# Fitting a nanobody to a dehydratase

How does a binder grip a surface where greasy side chains lie among charges and exposed backbone? It has to cover the hydrocarbon while leaving each polar group either water or a partner. That is the problem posed by this site on 4a-hydroxytetrahydrobiopterin dehydratase from Marinifilum.

Target sequence: MNILLEQGWSEIDSKLIKNYVLSDFTHAIKFINLIAEDAEKVDHHPDIKLYKYKNVRVTLTTHSKRRITEKDISLAKQIDKIFDSIN

Starting nanobody: DVQLVESGGGLVQAGGSLRLSCAASGFTFSGNGMYWGRQAPGKGREWVSGILSNPRYKAYASSVKGRFTISRDNAKNTLYLQMNNLKPEDTALYYCVKITIDDDDDNDYGNILDYWGQGTQVTVSS

Computation, rather than experiment, supplies every structure and binding outcome here. Numbering is sequential along each chain, not by an antibody scheme, and residues belong to the binder unless marked as the target's. The nanobody's binding loops are CDR1, CDR2 and CDR3. Each step alters the running best, initially the starting design, and is compared with it.

## Step 1

Q: Is L to A at position 52 tolerated without loss of predicted affinity?

A: No, predicted affinity falls. In CDR2, L52 rests against target L5 and E11, whereas alanine meets only target M1, and Y57 loses target I73. Leucine's bulk probably helps seat the loop, and it stays.

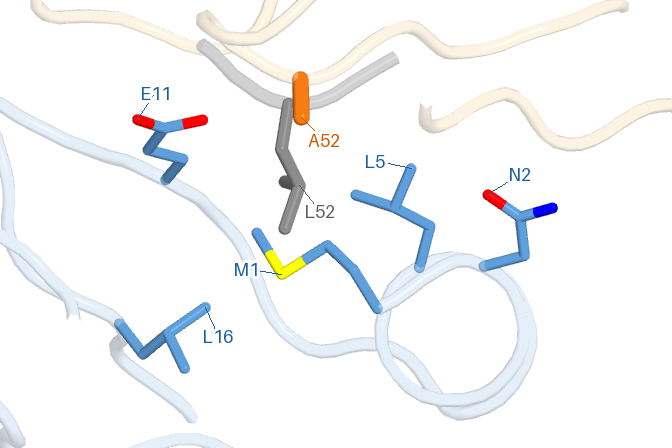
L to A at position 52, with the old side chain gray, the new one orange, and target M1, N2, L5, E11 and L16 blue. In every panel, a dashed line is a polar contact in that particular model; a bond that most other predictions lack is treated as absent in the text.

## Step 2

Q: Is I to A at position 99 harmful or helpful to the modelled complex?

A: Helpful, and this variant becomes the running best. The CDR3 residue gives up target S10 but keeps target I12, while I112 gains target I17. A smaller side chain may let the loop settle more comfortably.

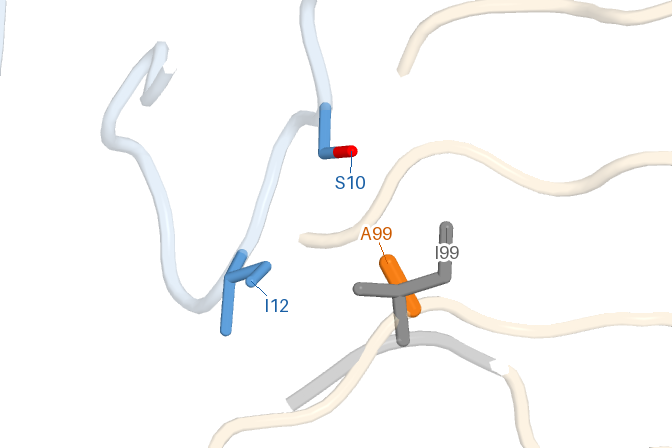
I to A at position 99, beside target S10 and I12.

## Step 3

Q: What is the predicted verdict on T to P at position 100: tighter, looser or the same binding?

A: Much looser. Either residue only grazes target I12, but G33 and G110 lose backbone hydrogen bonds to target E11 and R57, respectively. Proline's rigid ring may distort CDR3, so threonine stays.

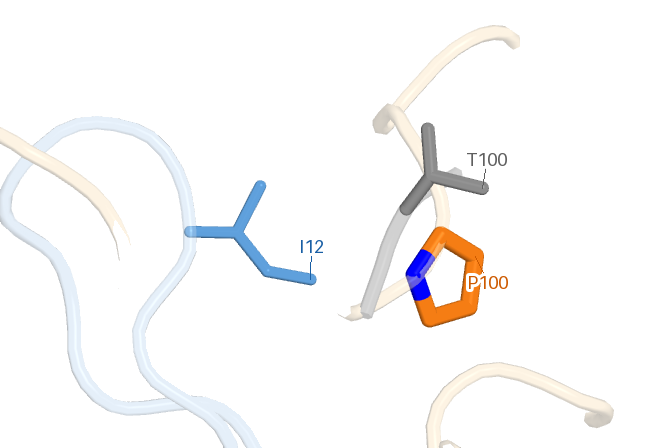
T to P at position 100, beside target I12.

## Step 4

Q: Would you expect G to S at position 31 to help this binder engage the target?

A: No, predicted engagement seems unaffected. Serine keeps CDR1's backbone hydrogen bonds with target D13 and S14 and adds side-chain contacts to both, while D108 loses its salt bridge to target K49. The running best stands.

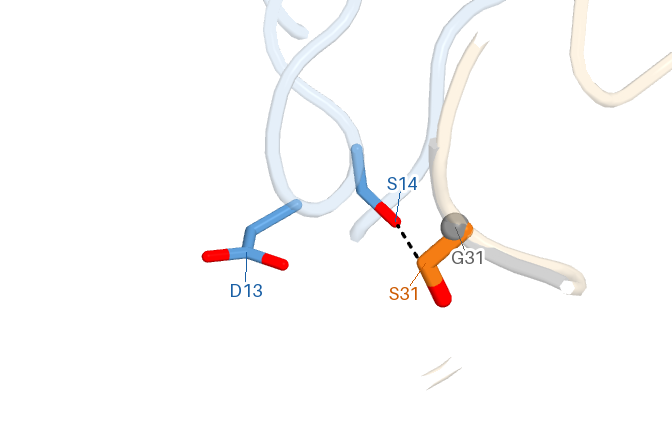
G to S at position 31, beside target D13 and S14.

## Step 5

Q: Does G to E at position 110 weaken or strengthen the predicted association?

A: It does neither and is not kept. This CDR3 position trades a backbone hydrogen bond to target R57 for packing and a salt bridge with it. The bridge from D108 to target K49 disappears, so the changes may cancel.

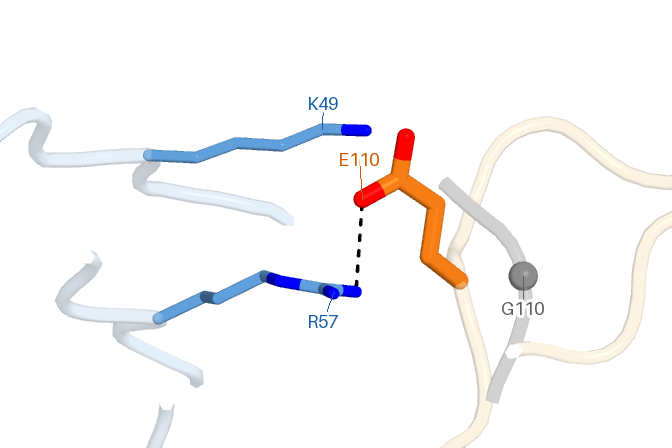
G to E at position 110, near target K49 and R57.

## Step 6

Q: What do Y to A at position 35, S to D at 53, R to D at 56 and N to L at 111 do to the complex's predicted strength?

A: They weaken it greatly, leaving no reliable placement for the binder. Previously, Y35 and S53 hydrogen-bonded to target E11, R56 paired with target E70, and N111 skimmed target R57. Aspartates near those glutamates could be repelled, but no single culprit is isolated.

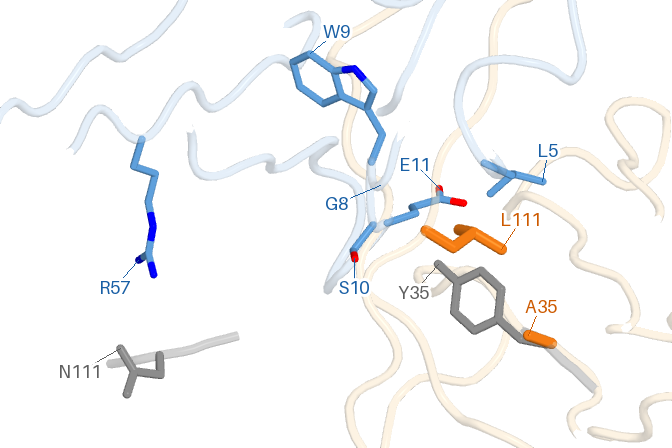
Y to A at position 35 and N to L at 111, overlaid on the earlier design's pose near target L5, E11 and R57.

## Step 7

Q: Are G to S at position 31 and N to V at 54 tolerated without loss of predicted affinity?

A: Yes, with predicted affinity about unchanged. Serine leans on target D13 and S14, and valine in CDR2 reaches target I68, where asparagine had no lasting partner. D108 again loses its salt bridge, and neither substitution is carried forward.

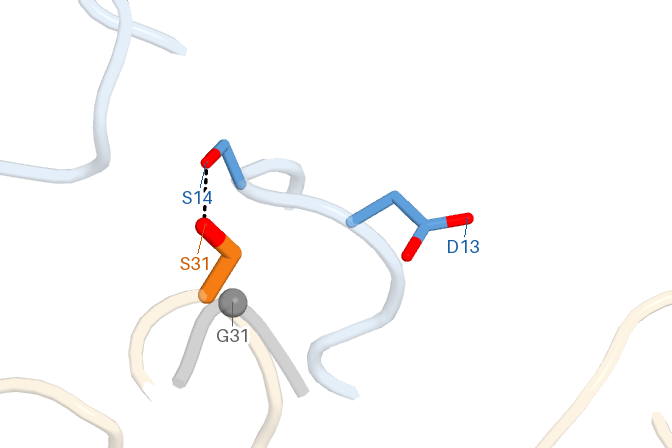
G to S at position 31, with target D13 and S14.

## Step 8

Q: Are Y to P at position 57 and T to D at 100 harmful or helpful to the modelled complex?

A: Harmful, so both are dropped. Proline keeps target I73 but loses tyrosine's contact with target M1 and its hydrogen bond to target E70. Aspartate, like threonine, scarcely reaches target I12, though either substitution could be responsible.

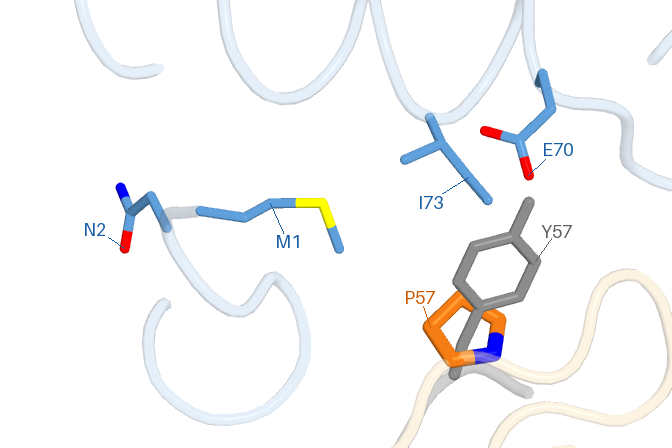
Y to P at position 57, near target M1, N2, E70 and I73.

## Step 9

Q: With G to S at position 31 and Y to I at 109, is predicted binding tighter, looser or the same?

A: Tighter, and both join the running best. In CDR3, isoleucine retains target K49 and R57, adding contact with target Y51 and a backbone hydrogen bond to that arginine. Serine repeats its contacts from step 4, where it was neutral alone, so isoleucine probably makes the difference.

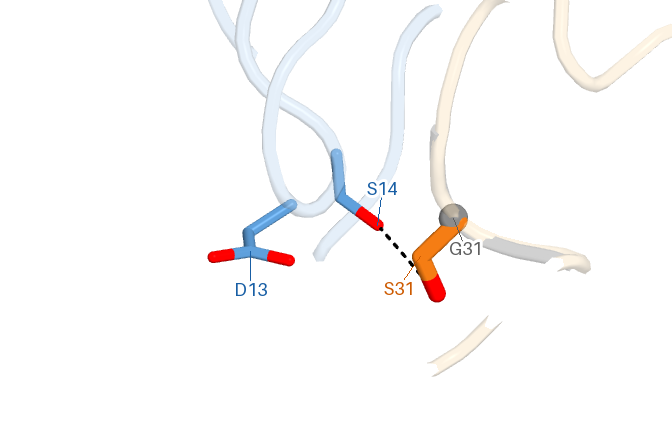
G to S at position 31, next to target D13 and S14.

## Step 10

Q: Would you expect S to D at position 31, R to S at 56, A to P at 99 and I to Y at 109 to help engagement?

A: No, they are predicted to hinder it. Aspartate preserves serine's contacts and proline adds target S10, but position 56 loses its salt bridge to target E70, and tyrosine loses target Y51 and R57. That last loss fits step 9, although blame cannot be apportioned.

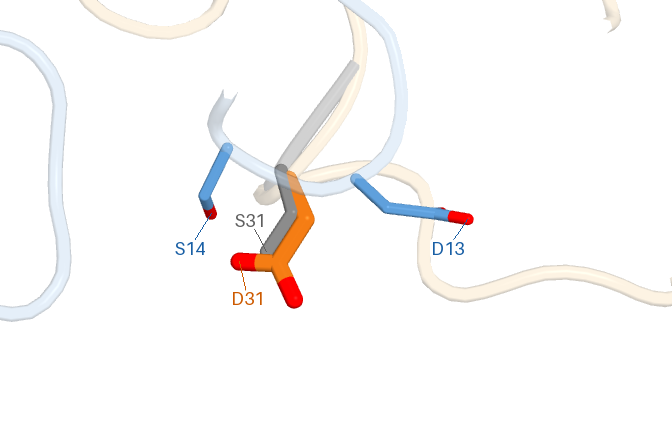
S to D at position 31, beside target D13 and S14.

## Step 11

Q: Does N to V at position 54 weaken or strengthen the predicted association?

A: It does neither, and the running best stands. Valine again finds target I68, and S31 settles against target S14. An added hydrophobic contact does not guarantee a gain.

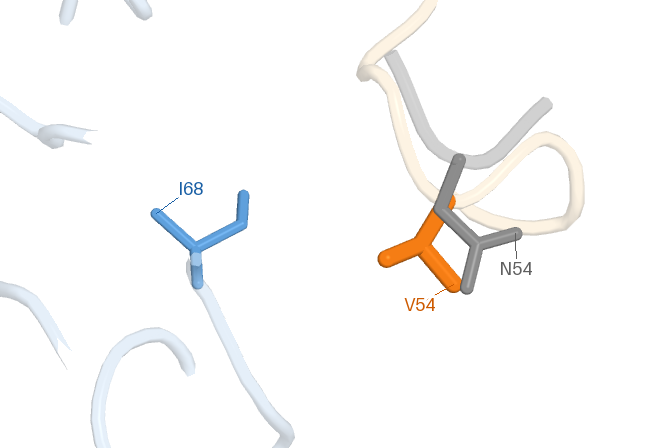
N to V at position 54, beside target I68.

## Step 12

Q: What do I to M at position 51 and K to Y at 58 do to the complex's computed strength?

A: Nothing notable, so neither is kept. In CDR2, position 51 still just brushes target L5. Position 58 bonds to target N2 through its backbone, which either residue can supply.

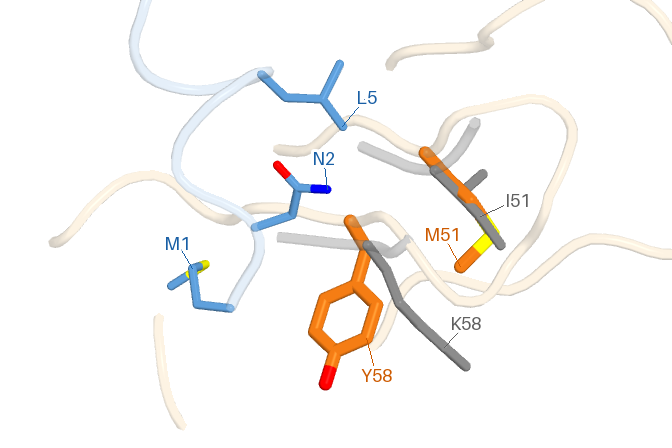
K to Y at position 58 and I to M at 51, near target M1, N2 and L5.

## Step 13

Q: Are G to L at position 50, L to F at 52, S to Y at 53 and K to G at 58 tolerated?

A: No, predicted affinity drops sharply. L50 now presses on target L5, while F52 leaves it for target E11. Position 53 loses its side-chain hydrogen bond to that glutamate, and position 58 its backbone bond to target N2. Together, the larger side chains may crowd CDR2.

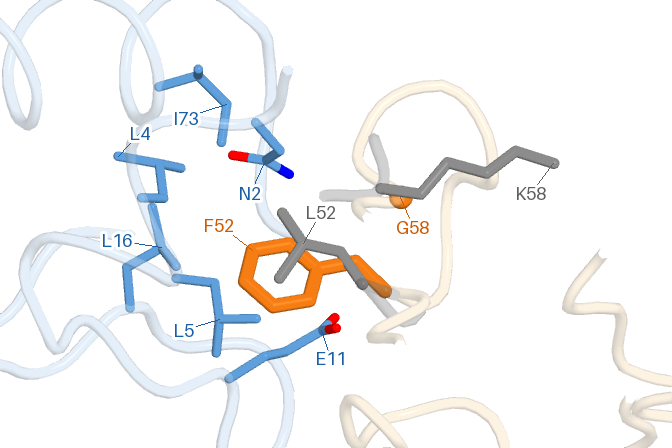
L to F at position 52 and K to G at 58, near target N2, L5, E11 and L16.

## Step 14

Q: Is N to R at position 107 harmful or helpful to the modelled complex?

A: Neither; it is roughly neutral and is set aside. This CDR3 position has no persistent target contact before or after, so the new charge probably faces water.

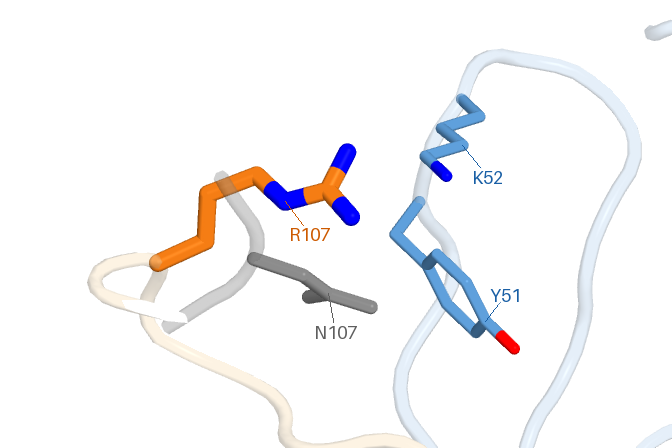
N to R at position 107, with target Y51 and K52.

## Step 15

Q: Is predicted binding tighter, looser or the same with N to L at position 32, G to L at 50, L to Y at 52 and I to T at 109?

A: Far looser. L32 cannot reproduce asparagine's hydrogen bonds to target D13, T109 loses target R57, and K58 loses its backbone bond to target N2. New contacts, including L50 with target L5 and Y52 with the backbone of target W9, evidently do not compensate.

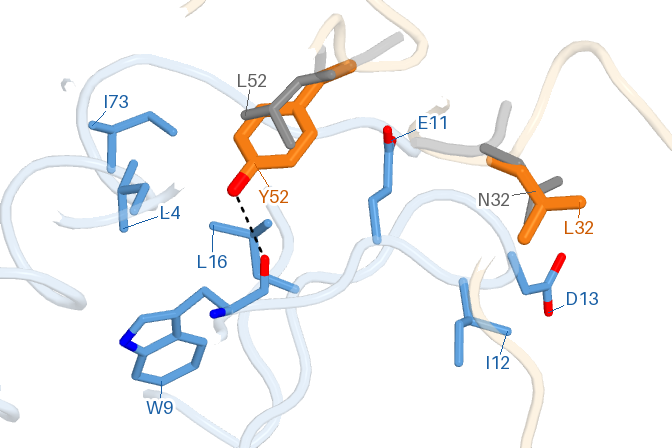
L to Y at position 52 and N to L at 32, near target W9, E11, I12, D13 and L16.

## Step 16

Q: Would you expect G to K at position 33, Y to S at 35, Y to M at 57 and G to Q at 110 to help engagement?

A: No, they are predicted to hinder it severely. K33 reaches target L5 and W9, and Q110 adds a hydrogen bond to target R57. However, S35 loses target L5 and E11, and M57 loses target E70 and I73. Removing both rings may matter, but the effects are not separated.

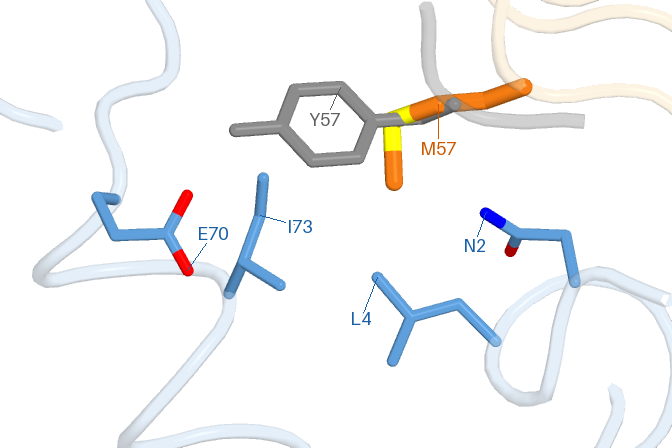
Y to M at position 57, near target N2, L4, E70 and I73.

## Step 17

Q: Do Y to L at position 35, N to V at 54, R to S at 56 and D to Y at 114 weaken or strengthen the predicted association?

A: They strengthen it, and all enter the running best. V54 nestles against target I68, T69 and I73, while L52 shifts from target L5 and L16 to target L4 and I68. S56 replaces the salt bridge to target E70 with a hydrogen bond. L35 gives up tyrosine's bond to target E11 and only skims target L5, and Y114 grazes target S10.

Valine alone was neutral, so its companions may help CDR2 reach this hydrophobic patch.

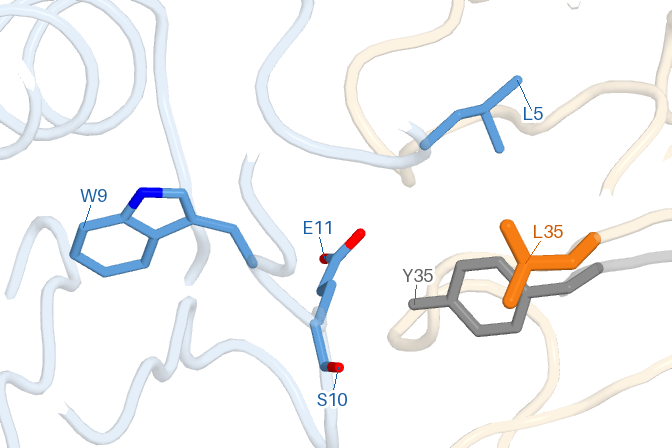
Y to L at position 35, near target L5, W9, S10 and E11.

## Step 18

Q: What do I to V at position 51, S to T at 56, T to L at 100 and Y to T at 114 do to the complex's predicted strength?

A: They weaken it and are dropped. Position 56 loses its hydrogen bond to target E70, and framework W47 loses target L5. The other substituted positions had only marginal contacts, though they could influence loop shape.

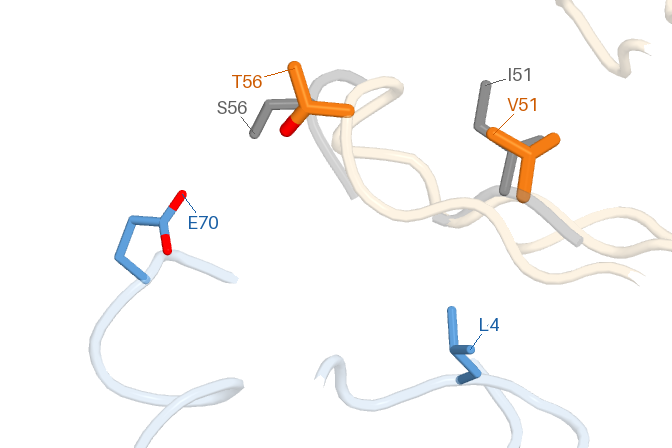
I to V at position 51 and S to T at 56, near target L4 and E70.

## Step 19

Q: Is G to I at position 110 tolerated without loss of predicted affinity?

A: Yes, with predicted affinity about unchanged, so glycine stays. I110 lies against target R57 and bonds through its backbone to target N19. Neighbouring I109 exchanges target K49 and R57 for target K52, suggesting an even trade.

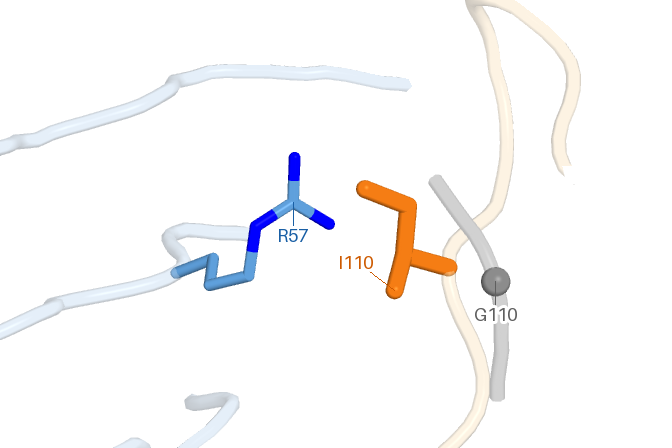
G to I at position 110, beside target R57.

## What this target wants

The overall best is the design from step 17, predicted to bind far better than the start. It carries the new residues S31, L35, V54, S56, A99, I109 and Y114.

Final sequence: DVQLVESGGGLVQAGGSLRLSCAASGFTFSSNGMLWGRQAPGKGREWVSGILSVPSYKAYASSVKGRFTISRDNAKNTLYLQMNNLKPEDTALYYCVKATIDDDDDNDIGNILYYWGQGTQVTVSS

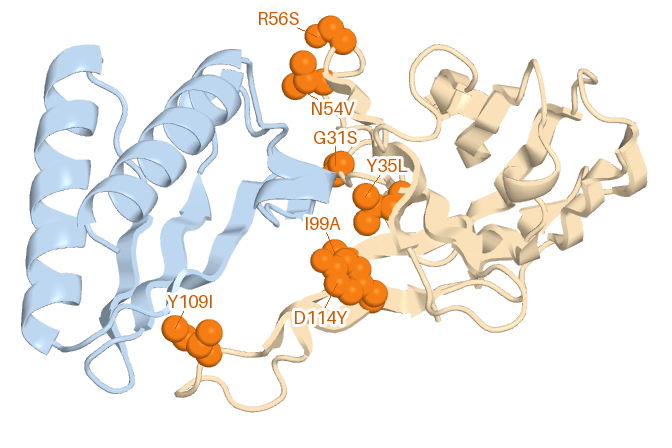
The whole final complex, with the target pale blue, the binder pale orange and side chains that differ from the start as orange spheres.

Along target E11 to S14, the predictions favor hydrogen-bonding partners: backbone at positions 31 and 33, and small polar side chains at N32 and S53. Over target L4, I68 and I73, they favor medium-sized hydrophobic residues at 52 and 54, flanked by aromatic Y57, with S56 bonding to target E70. W47 and A59 cover target L5.

In CDR3, the predictions favor small A99 beside I101 at target I12, and branched hydrophobic I109 against target K49, Y51 and R57. Positions 107 and 110 accept the single substitutions tried without predicted gain.

The clearest things to avoid are alanine at 52 and proline at 100, each tested alone. Crowding CDR2, placing acids near target E11 and E70, and replacing N32 or Y57 also look unfavorable, though that evidence comes only from combined substitutions.